# Designing a minibinder for ribosome-binding factor A

The target is ribosome-binding factor A from Chloroflexota.

Target sequence: MPYRIERVNALLREEIGSVLAGELNDPRISPMASVTRVETSRDLSFARVYVSVLGTDEEKADTMEALKSASGFIHRSIRPHLRMRNVPHLAFHLDEAIEKGAEMVAFIDEVIRRDKEIATQHGDPDPPLDDTQ

Starting binder: DRERRRRLRRRKRKIRKILRKLAKQFKKLLKRLLEAFRAIRARRARRSSSGSEDDEEIRKLPPPAPDLEDELTESIKAMEELLEELKKVEEKEQ

In silico complex, binder last:
């Protein structure tokens, strides 16, 4: 059945996420870090763990170094909660999607501010759009 | 071609209006995500300072709001598609 890998990914995301939230006391780990996605190899030998960190480049780098250092501890911490004979080894990768979204929102806010300034200076040549429907 | 330019301007304004709405929604979702992170960290801090023998409860703390992260991802996709559409409309004005 092909959905075994998807179940493994979901279980790993949940278990690694719980360790990150509750068991790691390393001050280098940002409080704004979360596991967003897990991709496990088909032979179950390794898993790519994607971590989102909302913060500065320094906070991102510190978090990723701490996770690399804690990889063995995390692996040992999740083993008792998984029904797997061989638990995949973990490789941590930075996921920047939410942070890039925040940058996109900032760009959208600037576009809207610019459009408001143009309308105020030159008048709007067309009537406003009706968006009440 | 005066009417074509009017239609393109109206299309741009409609896209920008939707983008403003999506940007507001993204900001609200992100604020809720930040509040969820703060709540989990506060629960962890209280249990550590109390000296509780219940390390098992600390380990069982839920991960922060994965549903909010999924909603943020969907919002990003929607905003990205509309920004690409806006670029295409601006190119047609050239």

All structures and effects described here come from computation, not from experiment.

## The binder's helices and the target's C-terminal region

Round 1. Phe26, on the binder's first helix, packs against target Gly101, Ala102 and Val105. Should F26V be a priority?

Prediction: No, binding falls. Valine loses Ala102 and the binder shifts, suggesting that this small-residue patch needs a larger side chain to cover it.

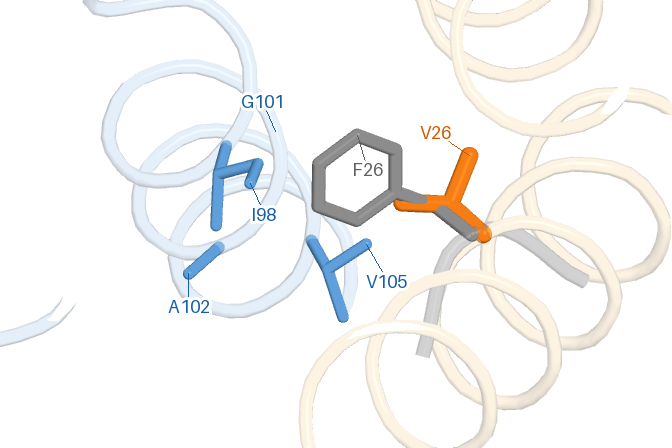
F26V near target Ile98, Gly101, Ala102 and Val105, with the old side chain gray, the new orange and the target blue. The close-ups each come from a single predicted structure, whose polar contacts are dashed; the text follows the consensus of the predictions, so the two can differ.

Round 2. Binder Leu33 has no steady contact, while Glu80, on the second helix, rests on target Met104. Is L33E with E80L a gain or a loss?

Prediction: Seemingly a large loss. The binder shifts, though Leu80 still meets Met104 and Glu33 makes no lasting contact. The contacts do not explain the drop.

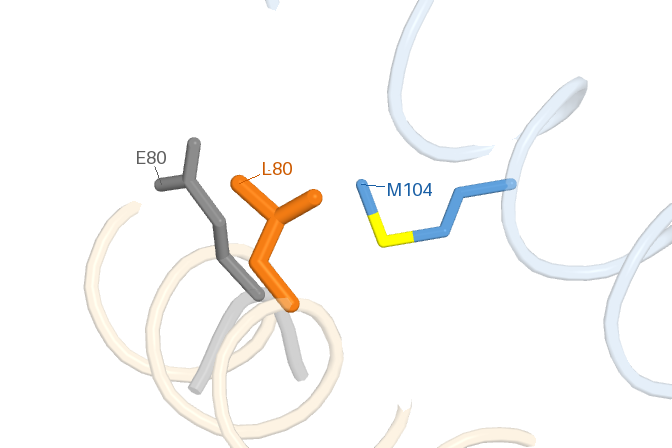
E80L beside target Met104.

Round 3. Binder Arg13 reaches the target's tail, pairing with Asp124, hydrogen-bonding to the Pro127 backbone and touching Leu129. Binder Ile40 rests on target Ala21. Should I worry about R13Q with I40H?

Prediction: No, binding should improve, and both mutations enter the running best. Gln13 keeps only Leu129, while His40 hydrogen-bonds to the Ala21 backbone. That bond may outweigh the lost tail contacts, though neither mutation is tested alone.

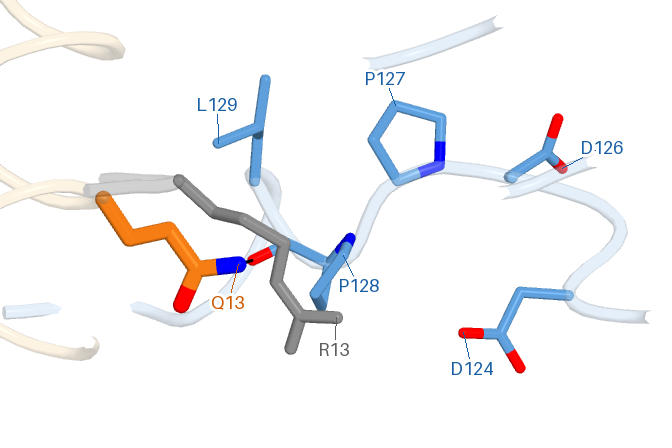
R13Q near target Asp124, Asp126, Pro127, Pro128 and Leu129.

Round 4. Binder Phe26 still covers target Gly101, Ala102 and Val105. Is F26T worth prioritizing?

Prediction: No, binding weakens. Threonine keeps only Val105, and the binder shifts. Like valine, it is probably too short to replace the ring.

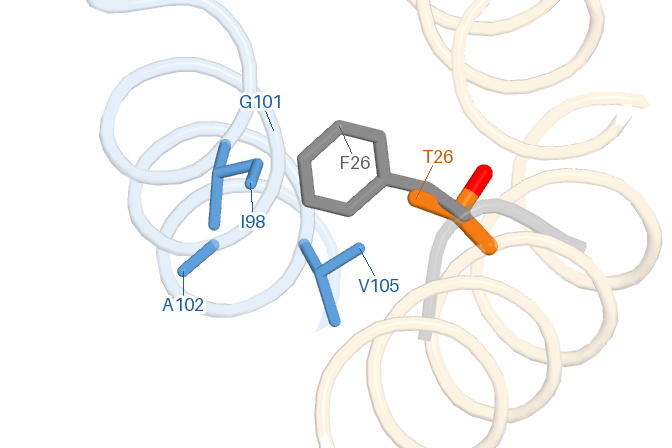
F26T near target Ile98, Gly101, Ala102 and Val105.

## The end of the first helix and the binder's loop

Round 5. Binder Arg41 lies against target Pro31, and Asp54, in the binder's loop, has no steady partner. Does R41G with D54Q help or hurt?

Prediction: It seems to hurt. Neither new residue holds a contact. Glycine gives up Pro31 and may also loosen the helix.

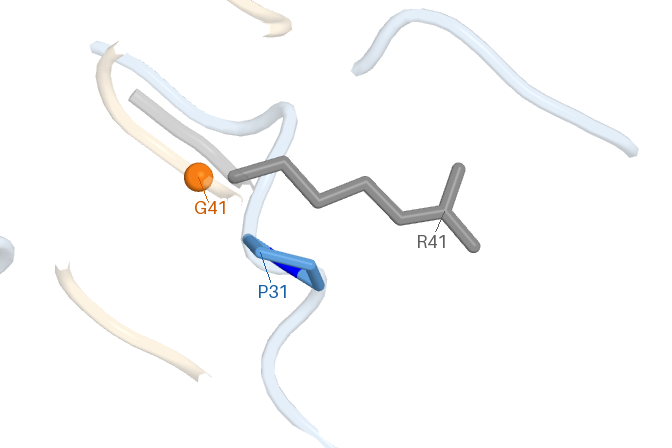
R41G beside target Pro31.

Round 6. Binder Ala23 packs on target Val105, and binder Arg44 hydrogen-bonds to the backbone of target Leu20 and Leu24. Could A23Q with R44M damage binding?

Prediction: Yes, severely. Gln23 adds packing on Ile108 and hydrogen bonds to Asp109 and the Val105 backbone, while Met44 only rests on Ala21 and Gly22. Losing arginine's backbone bonds may be the cost, although glutamine could also crowd a tight spot.

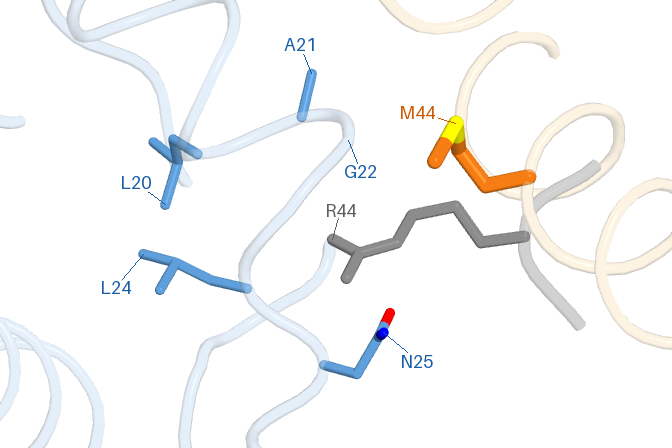
R44M near target Leu20, Ala21, Gly22, Leu24 and Asn25.

Round 7. Binder Lys17 grazes target Leu129, and Lys27 meets target Val105 and Asp109. Binder Arg38 and Arg59 have no steady partners. Should I prioritize K17R, K27R, R38K and R59K together?

Prediction: Yes, binding rises, and this becomes the running best. The swaps preserve charge and barely alter their own contacts. However, binder Lys60 now forms a salt bridge with target Glu15 and touches Ser18, and binder Leu61 meets target Gly22. A better-seated loop may explain the gain.

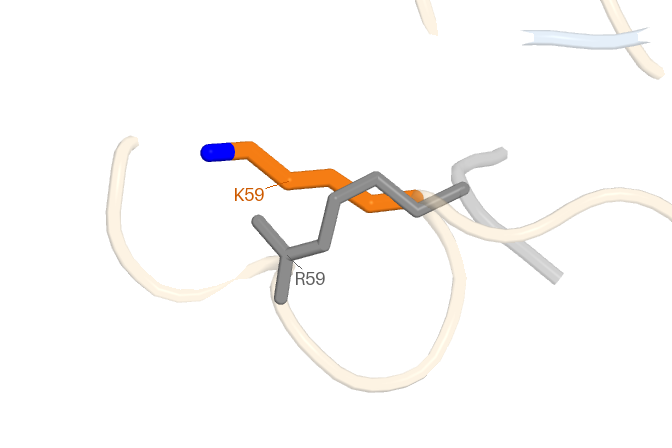
R59K, with no target residue close enough to be drawn.

## Around the target's strand and neighboring helices

Round 8. Binder Leu34 brushes target Met32 and Leu54. Binder Glu69 pairs with target Arg13, hydrogen-bonds to Ser34 and packs on Ile98. Is L34H with E69D a gain or a loss?

Prediction: Seemingly a heavy loss. His34 remains marginal, Asp69 only skims Ser34 and Thr36, and the binder shifts. Aspartate keeps the charge but probably lacks the reach.

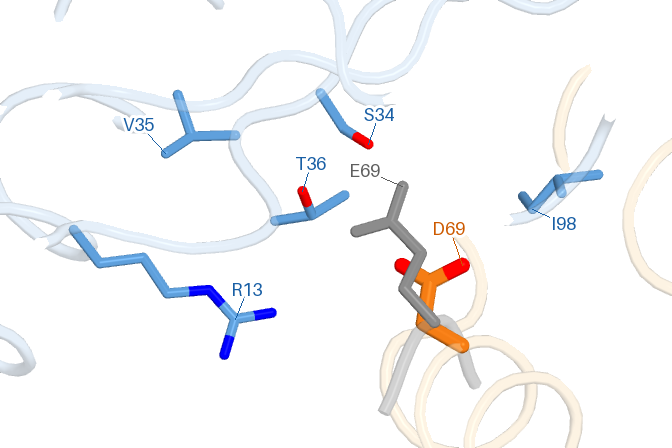
E69D near target Arg13, Ser34, Val35, Thr36 and Ile98.

Round 9. Binder His40 packs on target Ala21 and bonds to its backbone, while binder Lys60 meets target Glu15 and Ser18. Should H40L with K60P concern me?

Prediction: Yes, binding worsens sharply. Leu40 keeps the packing but cannot make the hydrogen bond, and Pro60 has no steady contact. Binder Arg44 also loses its bonds to target Leu24 and Asn25, suggesting that these polar links support one another.

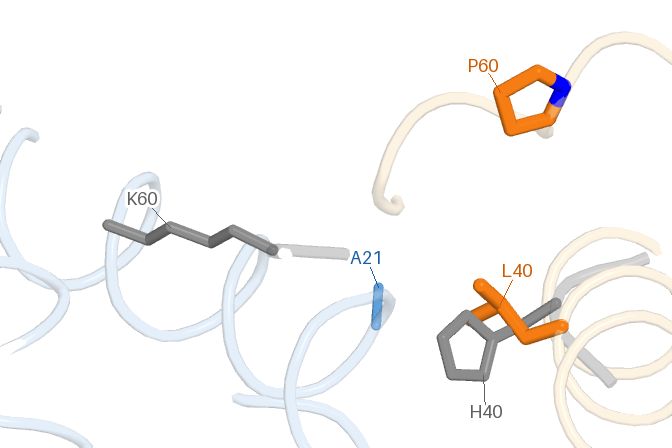
K60P and H40L near target Ala21, with the old binder laid onto the new pose.

Round 10. Binder Arg20 packs on target Ile112, and binder Leu30 just reaches target Ile98. Do R20N and L30P deserve priority?

Prediction: No, binding drops steeply. Both new residues keep those contacts, but binder Phe26 loses target Ala102, and other links fall away. Proline in mid-helix is a likely culprit, since it breaks the backbone's hydrogen bonding.

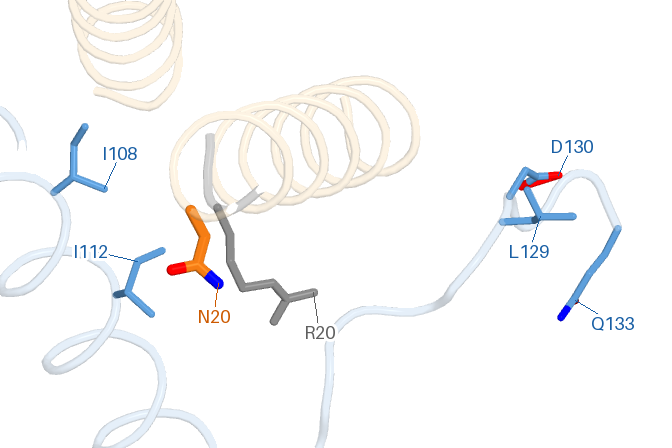
R20N near target Ile108, Ile112, Leu129, Asp130 and Gln133.

Round 11. Binder Gln13 touches target Leu129; Phe37 covers target Met32, Ala33, Ser34 and Leu54; Lys60 meets target Glu15 and Ser18; and Met79 packs on target Met104, Val105 and Ile108. Do Q13W, F37K, K60W and M79L help or hurt?

Prediction: They seem to hurt badly. Trp13 moves to Pro127 and Pro128, and Trp60 to Ala21. Lys37 bonds to the Met32 backbone but loses Ala33 and Ser34, while Leu79 keeps only Met104. The binder shifts, and thinner packing and the lost salt bridge may both contribute.

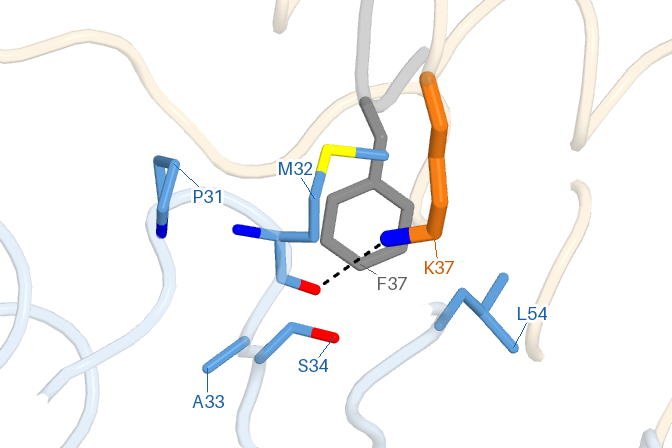
F37K near target Pro31, Met32, Ala33, Ser34 and Leu54.

Round 12. Binder Pro66, at the start of the second helix, grazes target Arg13. Is P66A cause for worry?

Prediction: Yes, binding weakens. Alanine also grazes Arg13, but binder Lys60 and Leu61 lose their hold on the target. Proline's rigidity may help position the preceding loop.

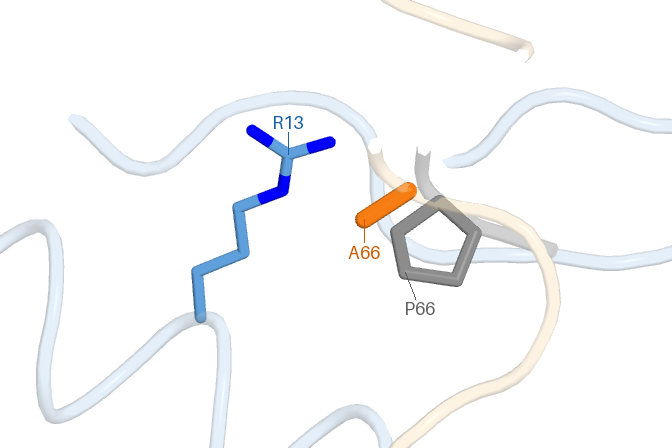
P66A beside target Arg13.

Round 13. Binder Leu34 lightly touches target Met32 and Leu54. Should I prioritize L34V?

Prediction: There is no particular reason to, as binding is about unchanged and Leu34 stays. Valine packs on Met32, so this peripheral site seems to accept either hydrophobic residue.

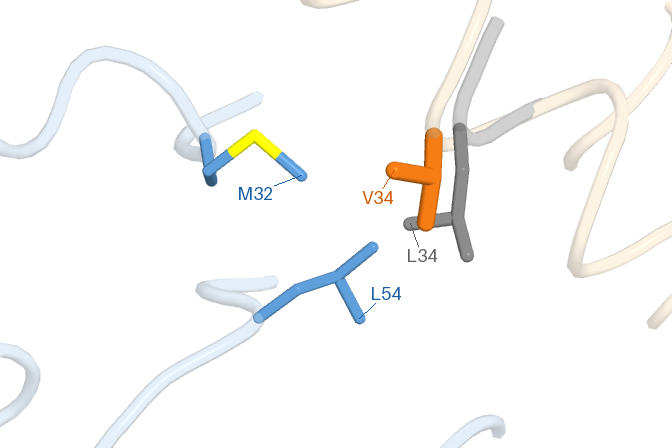
L34V near target Met32 and Leu54.

Round 14. Binder Arg6 has no steady contact, and Arg16 forms a salt bridge with target Asp115. Binder Pro66 grazes target Arg13, and Asp70 pairs with it. Are R6K, R16S, P66E and D70E a gain or a loss?

Prediction: Seemingly a major loss. Glu66 packs on Arg13, but Ser16 only brushes Ile112 and Asp115, and neither Lys6 nor Glu70 holds a contact. The broken salt bridges plausibly contribute, as may losing the proline.

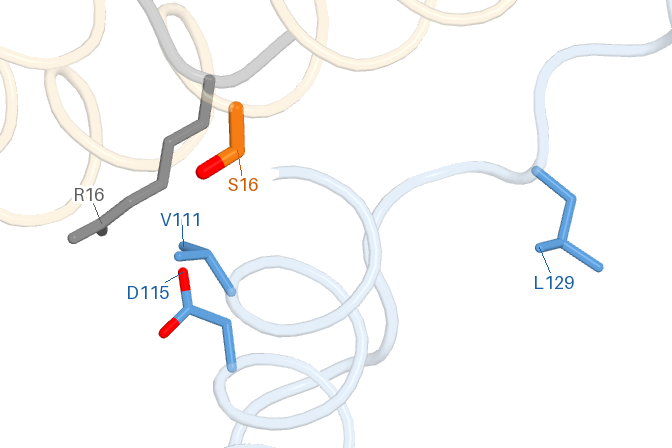
R16S near target Val111, Asp115 and Leu129.

Round 15. Binder Leu33 skims target Leu54 and Ile98, while Phe37 spans target Met32, Ala33, Ser34 and Leu54. Should I worry about L33I with F37M?

Prediction: Yes, binding is much weaker. Ile33 has no steady contact, Met37 keeps only Met32 and Leu54, and the binder shifts, pulling His40 off target Ala21. A flat ring may suit this strand better than a flexible chain.

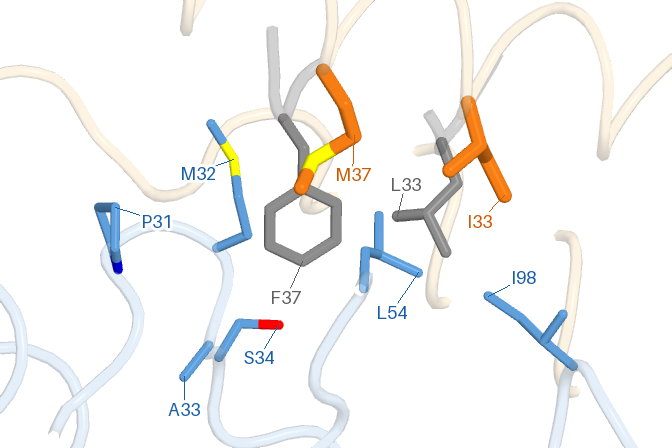
F37M and L33I near target Pro31, Met32, Ala33, Ser34, Leu54 and Ile98.

## The second helix and the contacts around target Ala21

Round 16. Binder Ile76 packs on target Gly101. Should I76K be a priority?

Prediction: Yes, binding rises, and Lys76 joins the running best. It packs on Ala97, Lys100, Gly101 and Met104. No salt bridge appears, so the benefit probably comes from its long chain lying along the target helix.

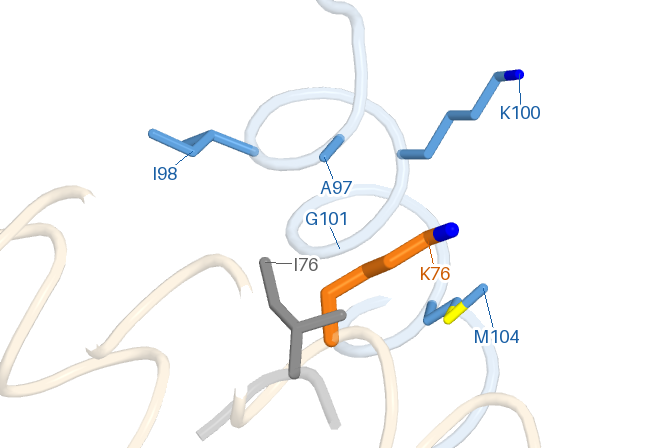
I76K near target Ala97, Ile98, Lys100, Gly101 and Met104.

Round 17. Binder Arg44 hydrogen-bonds to target Asn25 and the backbone of Ala21 and Leu24, and touches Gly22. Binder Lys88 has no steady partner. Does R44V with K88E help or hurt?

Prediction: It seems to hurt. Neither replacement holds a contact. Valine, like methionine earlier, has no side-chain hydrogen-bond donor, which probably matters where the target helix ends and exposes its backbone.

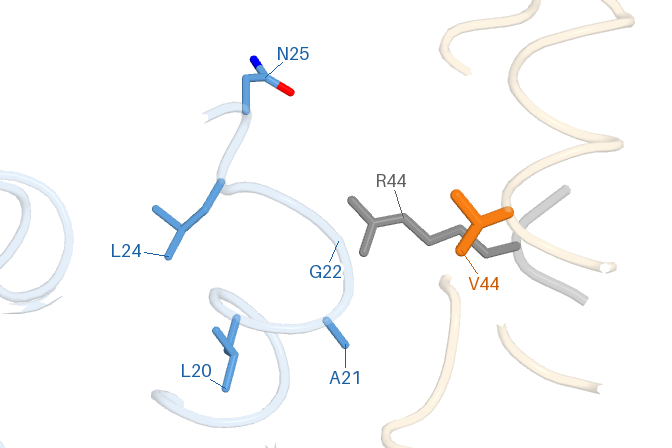
R44V near target Leu20, Ala21, Gly22, Leu24 and Asn25.

Round 18. Pro63, in the binder's loop, rests on target Gly17. Might P63Q harm binding?

Prediction: No, it seems to leave binding alone, and Pro63 stays. Glutamine keeps Gly17, adds Ser34 and Val35, and bonds to the Val35 backbone. Lost rigidity, or binder Lys60 leaving target Ser18, may offset these additions.

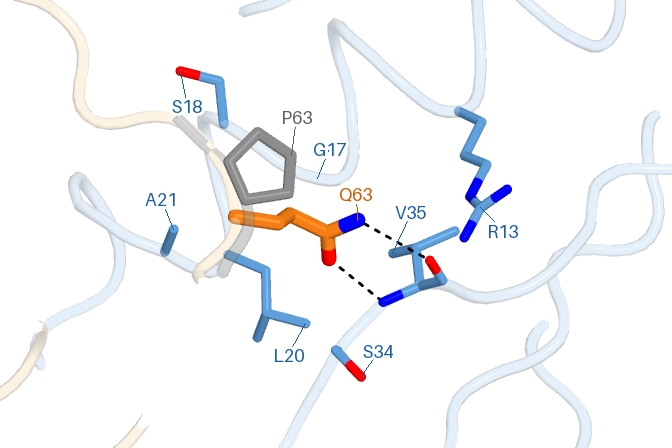
P63Q near target Arg13, Gly17, Ser18, Leu20, Ala21, Ser34 and Val35.

Round 19. Binder Lys14 and Gln25 have no steady contacts, Arg44 holds target Ala21, Gly22, Leu24 and Asn25, and Lys76 lies along target Ala97, Lys100, Gly101 and Met104. Should I prioritize K14R, Q25E, R44V and K76I together?

Prediction: No, binding falls. Arg14 and Glu25 find no steady partners, Val44 only grazes Ala21, and Ile76 keeps just Gly101. This fits the earlier rounds at positions 44 and 76.

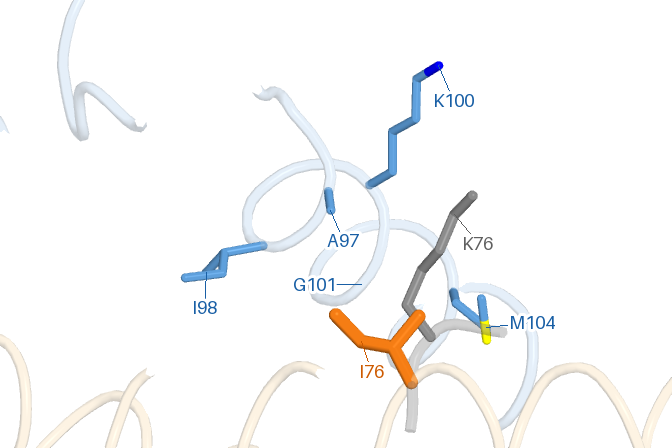
K76I near target Ala97, Ile98, Lys100, Gly101 and Met104.

## What this target wants from a binder

The best design comes from round 16 and carries R13Q, K17R, K27R, R38K, I40H, R59K and I76K. It is predicted to bind far better than the start, with a confidently modelled interface.

Final binder: DRERRRRLRRRKQKIRRILRKLAKQFRKLLKRLLEAFKAHRARRARRSSSGSEDDEEIKKLPPPAPDLEDELTESKKAMEELLEELKKVEEKEQ

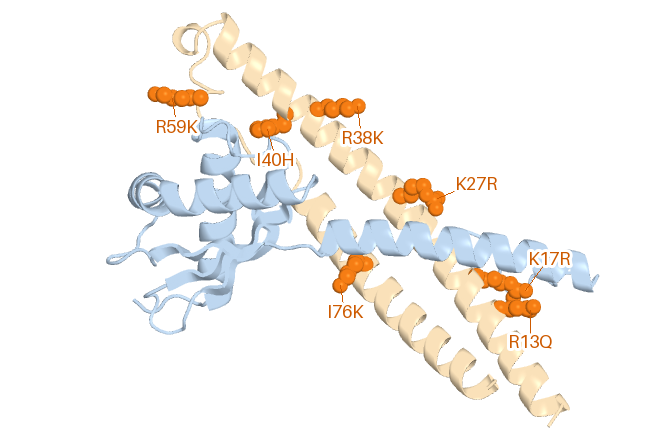
The final complex, with the target pale blue, the binder pale orange and side chains that differ from the start as orange spheres.

The predictions favor broad packing on the target helix from Ala97 to Ile112: a large ring at binder position 26 and long side chains at 76 and 79, supported by Leu19, Ala23, Leu72 and Leu83. Binder Phe37 supplies another ring against the target's strand.

Around target Ala21 to Asn25, they favor hydrogen-bond donors, binder His40 and Arg44. Charges need both the right sign and the right reach: binder Arg16, Arg27 and Lys60 pair with target Asp115, Asp109 and Glu15, while binder Glu69 and Asp70 meet target Arg13. Binder Pro66 appears to steady the loop.

The predictions argue against shrinking Phe26 or replacing Pro66 with alanine. With less certainty, because these mutations come in groups, they also disfavor replacing Phe37, shortening Glu69, making position 40 or 44 nonpolar, and putting proline or glycine in the first helix. Positions 34 and 63 tolerate the single substitutions tried, and extra contacts there bring no predicted gain.